# Reading the interface between a minibinder and a PTS EIIB domain

The target is a PTS EIIB type-1 domain-containing protein from Enterobacterales.

Target sequence: MRYESLADQIVSTIGGKENISSLVHCATRLRFKLKDRSLADSELLKQTAGIITVVESGGQYQVVIGSHVAMSTMILIINTYRIMRKKPRINKV

Starting minibinder: SIAEQLSGEHDVKPILGPVDGNVEITFEFIVDGKVVATVTKTIPDDELSAEDALRLQNEALEEAKQQ

Predicted starting complex, target first:
């Protein structure tokens, strides 16, 4: 399974990067706080390979993915960070 | 103790911010909805990968247990 592809699919299905106000993870779950929960398609996400289930609890949108959750979190957070922040690294002399 | 709390179930919140061509990653370790430890790591922006961030998180966890 490609973790980059899974991270991108999760973000797309929950309303995009701008819909995420926070993300934490435990041993098996991504725990999102979403700005507009109605943008998340829970049934589509549950049908996605690599996703065990989706649970909404305690004001969190939780995506259960198992033991690779920490890697998926890092991919998601880094991709979001790089798009929202720009630094000139090439041709800056 | 923080070490005992973090040996059990916990959540991790990574927070990224730019610092002069580096990325500062702050790891908040959360037990029962409360931040029980915070560890900050820094890495050059052009060296940041998901694998490196995960390695830094594992190092941060061990450091938090020593607080």
């Amino acid at each position: 399974m490609r973790y980059e592809s899974l991270a991108d699919q999760i973000v797309s299905t929950i309303g995009g990067k701008e819909n995420i106000s926070s993300l934490v993870h435990c041993a098996t779950r991504l725990r999102f706080k979403l700005k507009d929960r109605s943008l998340a398609d829970s049934e589509l996400l549950k049908q996605t390979a690599g996703i065990i289930t989706v649970v909404e609890s305690g004001g969190q949108y939780q995506v259960v993915i198992g033991s690779h959750v920490a890697m998926s979190t890092m991919i998601l957070i880094i991709n979001t960070y790089r798009i929202m922040r720009k630094k000139p690294r090439i041709n800056k002399v | 103790s923080i070490a005992e709390q973090l040996s059990g179930e916990h959540d991790v919140k990574p927070i990224l911010g730019p610092v002069d061509g580096n990325v500062e990653i702050t790891f908040e370790f959360i037990v029962d909805g409360k931040v029980v430890a915070t560890v900050t790591k820094t890495i050059p922006d052009d060296e940041l990968s998901a694998e490196d961030a995960l390695r830094l998180q594992n190092e941060a966890l061990e450091e938090a247990k020593q607080q």

All structures and outcomes here are computed rather than measured, with each effect judged by comparing predicted interfaces.

## Mutant 1: Glu51

Changing the binder's glutamate 51 to isoleucine makes predicted affinity fall sharply from the baseline, which is the starting design. Glu51 lies in the second helix and only grazes the target's Met71, yet the mutant cannot be placed on the target with confidence. So slight a contact does not explain so large a loss, and the glutamate stays.

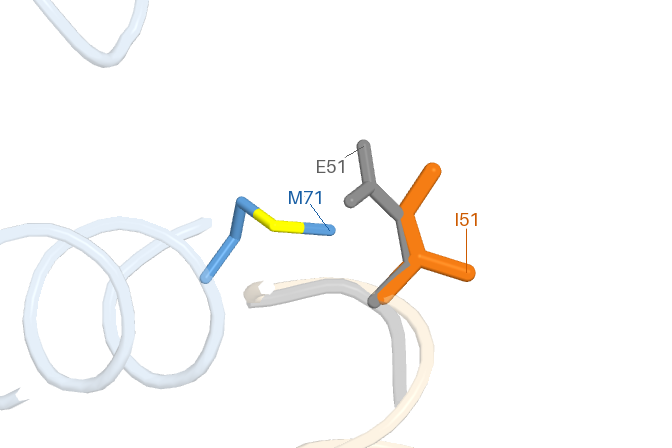
Glutamate 51 to isoleucine near Met71, with the old side chain in gray, the new one in orange and target residues in blue. Each close-up shows one of several predicted models, with close polar atoms joined by dashes; the text goes by what most predictions agree on, which may be fewer bonds.

## Mutant 2: Leu48

With leucine 48 to tyrosine, predicted affinity drops far below the baseline. Leu48 sits in a binder loop, resting its side chain on the target's Ile78 while its backbone hydrogen-bonds to Arg82. The mutant has no reliable binding mode, perhaps because a broad, rigid ring cannot fit where the leucine does. We keep the leucine.

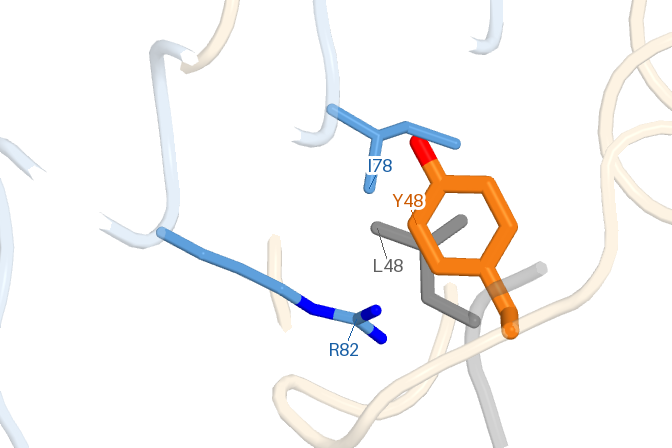
Leucine 48 to tyrosine, laid onto the earlier design's pose beside target Ile78 and Arg82.

## Mutant 3: Asp20 and Leu48

This mutant pairs aspartate 20 to histidine with leucine 48 to lysine. Predicted affinity falls steeply, and both are dropped. No dependable complex emerges. The binder's Asp20 is a loop residue with no lasting target contact, so suspicion falls on Lys48, which would bring a positive charge to the target's hydrophobic Ile78 and close to Arg82. The pair cannot separate the two effects, however.

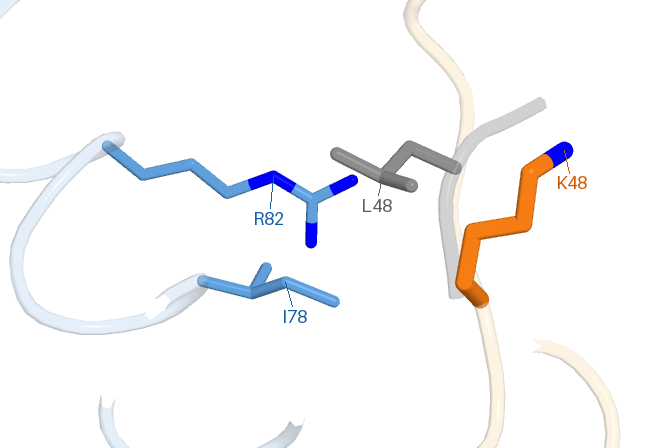
Leucine 48 to lysine, superposed on the earlier design's pose with target Ile78 and Arg82.

## Mutant 4: Leu48

Taking leucine 48 to glutamine on its own causes a large fall in predicted affinity. The binder's position on the target again becomes uncertain. Glutamine is uncharged and not much bigger than leucine, so the likely trouble is a polar amide where the target's Ile78 favors hydrocarbon. The baseline is unchanged.

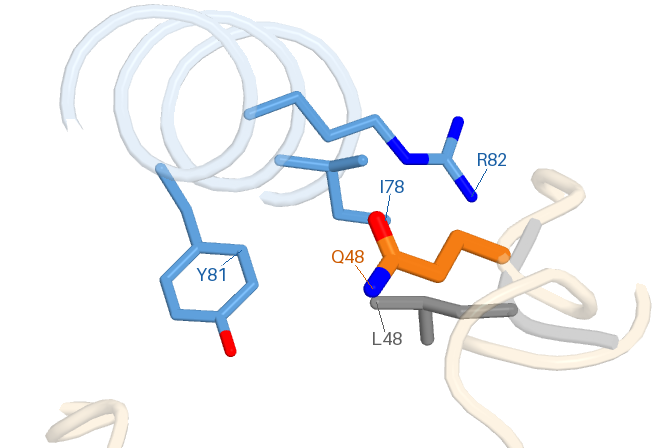
Leucine 48 to glutamine, overlaid on the earlier design's pose near target Ile78, Tyr81 and Arg82.

## Mutant 5: Pro18 and Asp45

Proline 18 to glutamine, together with aspartate 45 to glutamate, leaves predicted affinity about level. In the binder's first strand, Pro18 lies against the target's Tyr81 and Arg85, whereas Gln18 keeps only Tyr81. In the binder loop, Glu45 trades the aspartate's salt bridge with Arg85 for a hydrogen bond to Tyr81. The new bond may offset what is lost, but with no net gain the pair is not adopted.

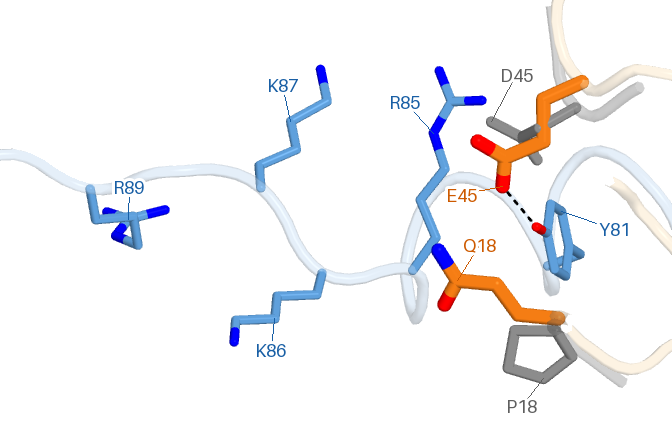
Aspartate 45 to glutamate and proline 18 to glutamine, with target Tyr81, Arg85, Lys86, Lys87 and Arg89.

## Mutant 6: Asp45 and Leu54

When aspartate 45 to glutamate is combined with leucine 54 to glutamate, predicted affinity falls a long way. This time Glu45 preserves the salt bridge to the target's Arg85. In the binder's second helix, Leu54 brushes the target's Ala70, Met71 and Met74, while Glu54 settles against Ala70 alone. A carboxylate on that nonpolar patch is the more plausible cost, since Glu45 is tolerated in mutant 5. Neither replacement is kept.

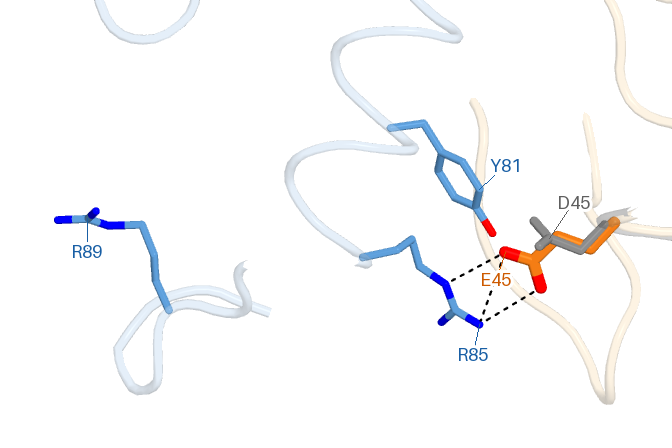
Aspartate 45 to glutamate beside target Tyr81, Arg85 and Arg89.

## Mutant 7: Leu48

Predicted affinity falls with leucine 48 to methionine, though less than with the earlier replacements here. Met48 retains both the contact with the target's Ile78 and the backbone hydrogen bond to Arg82. Hydrophobic character seems enough to preserve the pose, but a flexible, unbranched chain probably fits less snugly. Leucine stays.

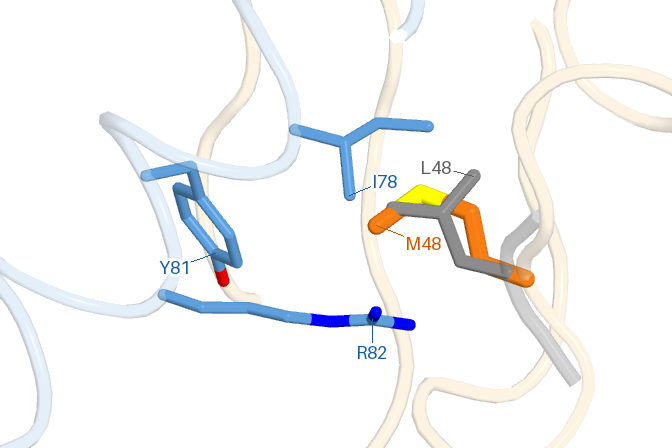
Leucine 48 to methionine with target Ile78, Tyr81 and Arg82.

## Mutant 8: Pro18

Replacing the binder's proline 18 with leucine lowers predicted affinity greatly. The proline ring lies against the target's Tyr81 and Arg85, but leucine loses Arg85 and only skims Tyr81. Glutamine keeps the tyrosine contact in mutant 5 with no overall loss, albeit alongside Glu45. That suggests close contact with Tyr81 matters more than proline as such. The baseline stands.

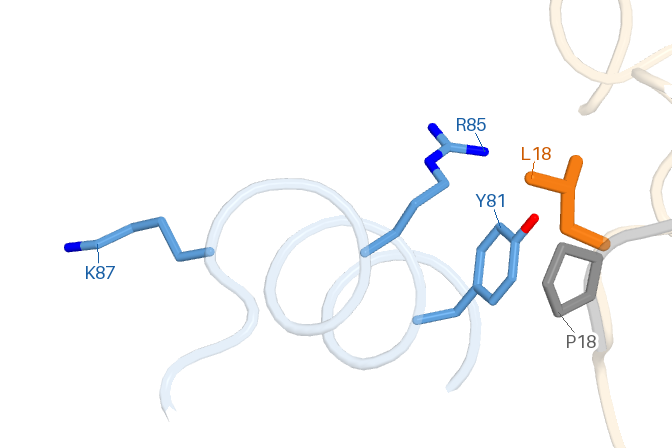
Proline 18 to leucine near target Tyr81, Arg85 and Lys87.

## Mutant 9: Val19

For valine 19 to glutamate, predicted affinity falls. Val19, in the binder's first strand, has no persistent target contact. Glu19 lies against the target's Tyr81 and Arg85, hydrogen-bonds to the tyrosine through the backbone and forms a salt bridge with the arginine. Meanwhile the binder's Pro18 loses its packing on Tyr81. The new polar interactions may not repay that loss, so the valine remains.

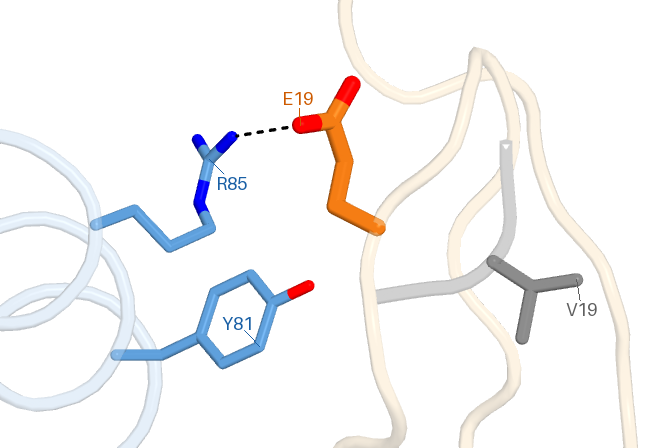
Valine 19 to glutamate beside target Tyr81 and Arg85.

## Mutant 10: Val12, Ala37 and Asp45

The replacements are valine 12 to isoleucine, alanine 37 to glycine and aspartate 45 to glutamate. Predicted affinity rises, and all three enter the baseline.

Like valine, Ile12 in the binder's first strand makes a backbone-to-backbone hydrogen bond with the target's His25 and rests against it. Glu45 keeps the salt bridge to the target's Arg85, and position 37, in the binder's third strand, has no stable contact either way. Isoleucine might cover His25 better, or glutamate reach Arg85 more easily, but the contacts are unchanged and no single replacement can take the credit.

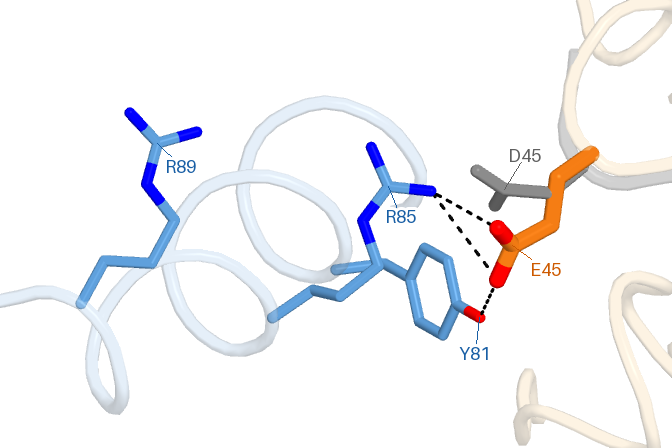
Aspartate 45 to glutamate, shown with target Tyr81, Arg85 and Arg89.

## Mutant 11: Gln57

Glutamine 57 to glutamate raises predicted affinity over the new baseline and is carried forward. From the binder's second helix, either side chain hydrogen-bonds to the target's His25 and lies along Met74. The shape hardly changes, so the gain probably comes from charge. A carboxylate is a stronger hydrogen-bond acceptor than an amide, particularly if the histidine is partly protonated.

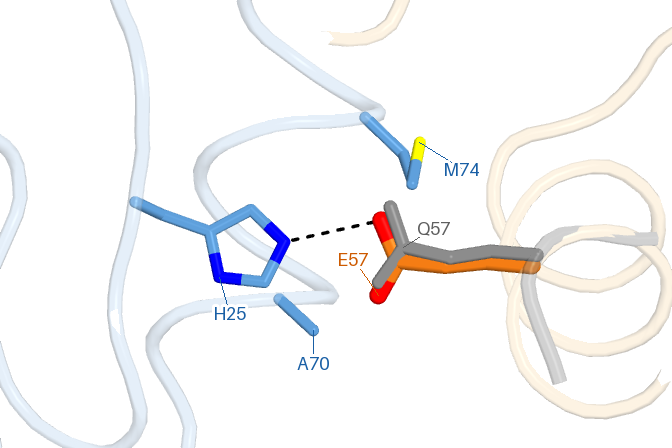
Glutamine 57 to glutamate among target His25, Ala70 and Met74.

## Mutant 12: Ala50 and Asp52

With alanine 50 to valine and aspartate 52 to asparagine, predicted affinity rises, and this mutant becomes the baseline. Both sit in the binder's second helix. Val50 presents more hydrophobic surface to the same target residues, Met74 and Ile75, while position 52 makes no regular contact before or after.

The surroundings adjust too. The binder's Glu45 gains a hydrogen bond to the target's Tyr81, Leu48 reaches that same ring, and Leu54 settles onto Met71, although Pro14 loses touch with Ile77. Better filling by valine is an attractive explanation, but Asn52 may contribute.

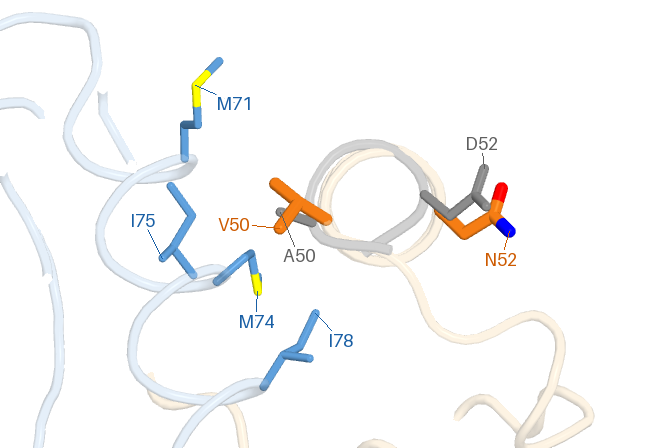
Alanine 50 to valine and aspartate 52 to asparagine, with target Met71, Met74, Ile75 and Ile78.

## Mutant 13: Ile12, Ile30 and Ala53

Here we have isoleucine 12 to glutamine, isoleucine 30 to leucine and alanine 53 to valine. Predicted affinity falls heavily, and none is retained. The mutant finds no trustworthy pose. In the baseline, Ile12 pairs with the target's His25, Ile30 in the second strand just reaches Val24, and Ala53 in the second helix sits against Met74. Glutamine could weaken the strand pairing and valine could crowd the methionine, but the effects cannot be untangled.

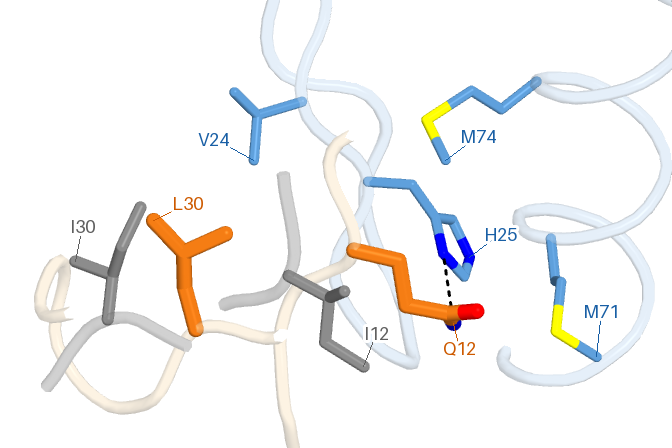
Isoleucine 12 to glutamine and isoleucine 30 to leucine, with target Val24, His25, Met71 and Met74.

## Mutant 14: Leu48 and Val50

Leucine 48 to isoleucine plus valine 50 to leucine sends predicted affinity far down. The baseline's Leu48 covers the target's Ile78 and Tyr81, and Val50 covers Met74 and Ile75, but the mutant cannot be docked convincingly. Both replacements remain hydrophobic, which points to shape: isoleucine branches closer to the backbone, and leucine may overfill the space at 50. Either could be responsible, and both are discarded.

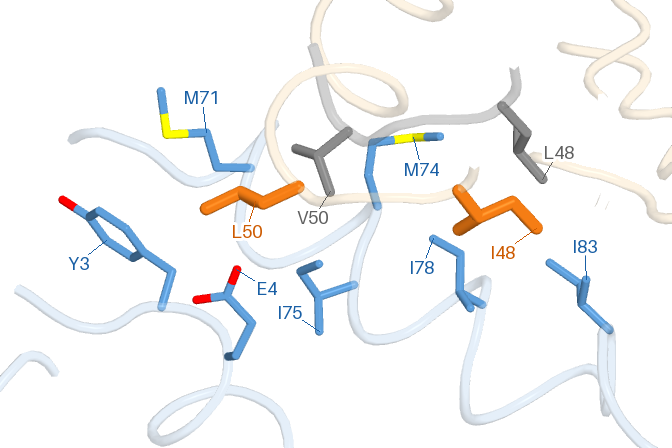
Valine 50 to leucine and leucine 48 to isoleucine, with target Tyr3, Glu4, Met71, Met74, Ile75, Ile78 and Ile83.

## Mutant 15: Ile2, Ile12 and Val50

Combining isoleucine 2 to leucine, isoleucine 12 to asparagine and valine 50 to alanine produces a steep fall in predicted affinity. No well-defined complex is modelled. Ile2, in the binder's first helix, has no consistent target contact, and earlier baselines seat Ala50 against the target's Met74 and Ile75 without difficulty. That makes Asn12 the leading suspect, since asparagine is a poor strand former and this position pairs with the target's His25. The baseline is retained.

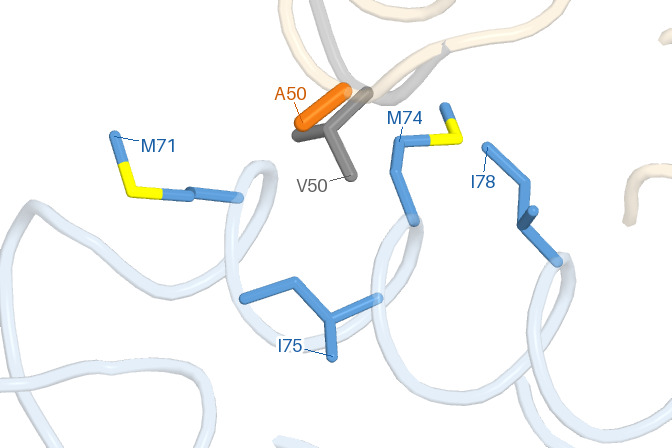
Valine 50 to alanine, laid onto the earlier design's pose near target Met71, Met74, Ile75 and Ile78.

## Mutant 16: Val23

Predicted affinity declines on changing valine 23 to phenylalanine. From the binder's second strand, both residues touch the target's Tyr81. With the ring present, however, the binder's Glu45 loses its hydrogen bond and packing with that tyrosine, and Pro18 comes away from Arg85. The extra bulk appears to disturb its neighbors, so valine is kept.

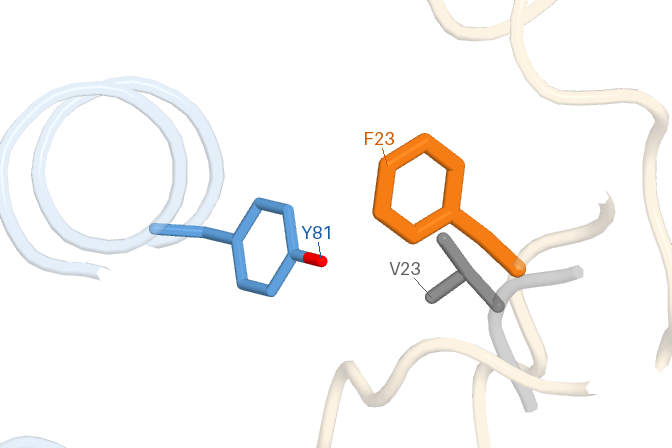
Valine 23 to phenylalanine against target Tyr81.

## Mutant 17: Pro14 and Glu45

Proline 14 to isoleucine with glutamate 45 to glutamine makes little difference to predicted affinity. In the binder's first strand, Ile14 keeps the proline's contact with the target's Met74 but not Thr73. Gln45 still lies against Tyr81 and hydrogen-bonds to it, but cannot form the Arg85 salt bridge, and the binder's Pro18 also slips off Tyr81. The contacts do not explain why these losses cost so little, though the salt bridge looks dispensable here. The pair is not taken forward.

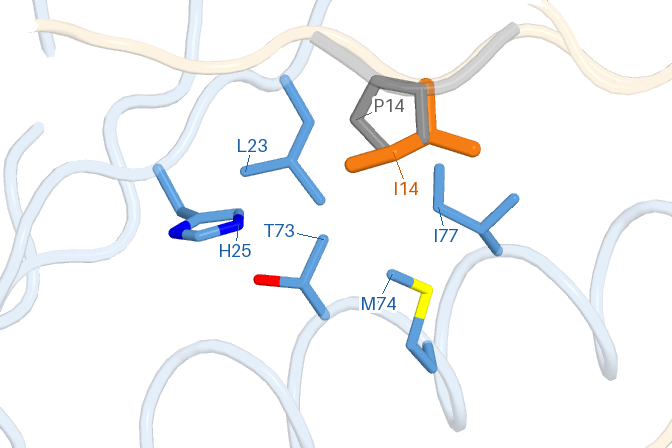
Proline 14 to isoleucine with target Leu23, His25, Thr73, Met74 and Ile77.

## Mutant 18: Ile12 and Asn22

Under isoleucine 12 to arginine and asparagine 22 to phenylalanine, predicted affinity falls. Arg12 preserves the backbone hydrogen bond and packing with the target's His25. Position 22, in the binder's second strand, only grazes the target's Tyr81 with either side chain, and the binder's Pro14 regains contact with Ile77. Nothing in these contacts accounts for the decline, although a positive charge may sit poorly beside the histidine. Both replacements are dropped.

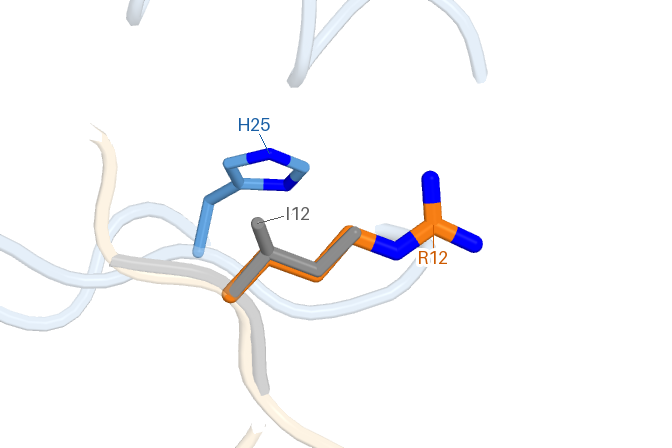
Isoleucine 12 to arginine beside target His25.

## Mutant 19: Asp11 and Leu16

Aspartate 11 to asparagine and leucine 16 to phenylalanine, both in the binder's first strand, leave predicted affinity essentially unchanged. Asn11 stays against the target's Val24 but gives up the salt bridge to Arg31. Phe16 keeps the leucine's contacts with the target's Ile77, Ile78 and Tyr81 and extends to Met74. Elsewhere, the binder's Pro14 picks up Ile77 while Glu45 loses its packing on Tyr81. Gains and losses may cancel, and the baseline stays.

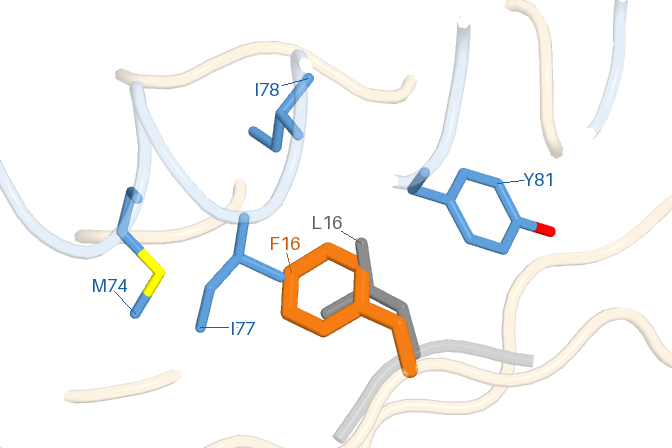
Leucine 16 to phenylalanine among target Met74, Ile77, Ile78 and Tyr81.

## The resulting design

The best design is mutant 12, which carries Ile12, Gly37, Glu45, Val50, Asn52 and Glu57. Its interface is modelled with confidence, and its predicted affinity is far above that of the starting design.

Final sequence: SIAEQLSGEHDIKPILGPVDGNVEITFEFIVDGKVVGTVTKTIPEDELSVENALRLENEALEEAKQQ

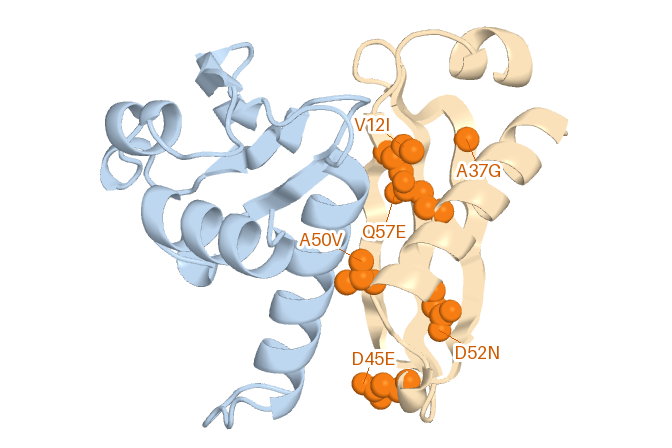
The final complex, with the target in pale blue, the binder in pale orange and side chains that differ from the start as orange spheres.

## What this target wants from a binder

The predictions favor a binder that pairs a strand with the target's His25 and covers the helical face from Ala70 to Arg85. At binder position 12, isoleucine or valine supports the pairing, while every mutant with a polar or charged residue there fares worse, though always alongside other replacements. An acid at binder position 57 suits His25, and this is the only gain traced to a single replacement.

On the target's helical face, they favor closely fitted hydrophobic side chains. Binder position 48 is best served by leucine against Ile78 and Tyr81, with its backbone bonded to Arg82. Valine at 50, alanine at 53 and leucine at 54 cover the patch around the target's Met74. The binder's Pro14 and Leu16 extend that cover, and both positions seem to tolerate another hydrophobic residue. Around the target's Tyr81, the preferred arrangement is proline at 18, a compact valine at 23 and a hydrogen-bonding side chain such as glutamate at 45.

Salt bridges from the binder's Asp11 and Glu45 to the target's Arg31 and Arg85 appear less critical, since each can be lost in a paired mutant with little predicted cost. The predictions argue against replacing the binder's Leu48, putting isoleucine in place of Glu51, adding bulk at 23 and, less certainly, placing a charge at 54. They also disfavor leucine at 18 and glutamate at 19, the latter showing that extra polar contacts need not pay when existing packing is lost.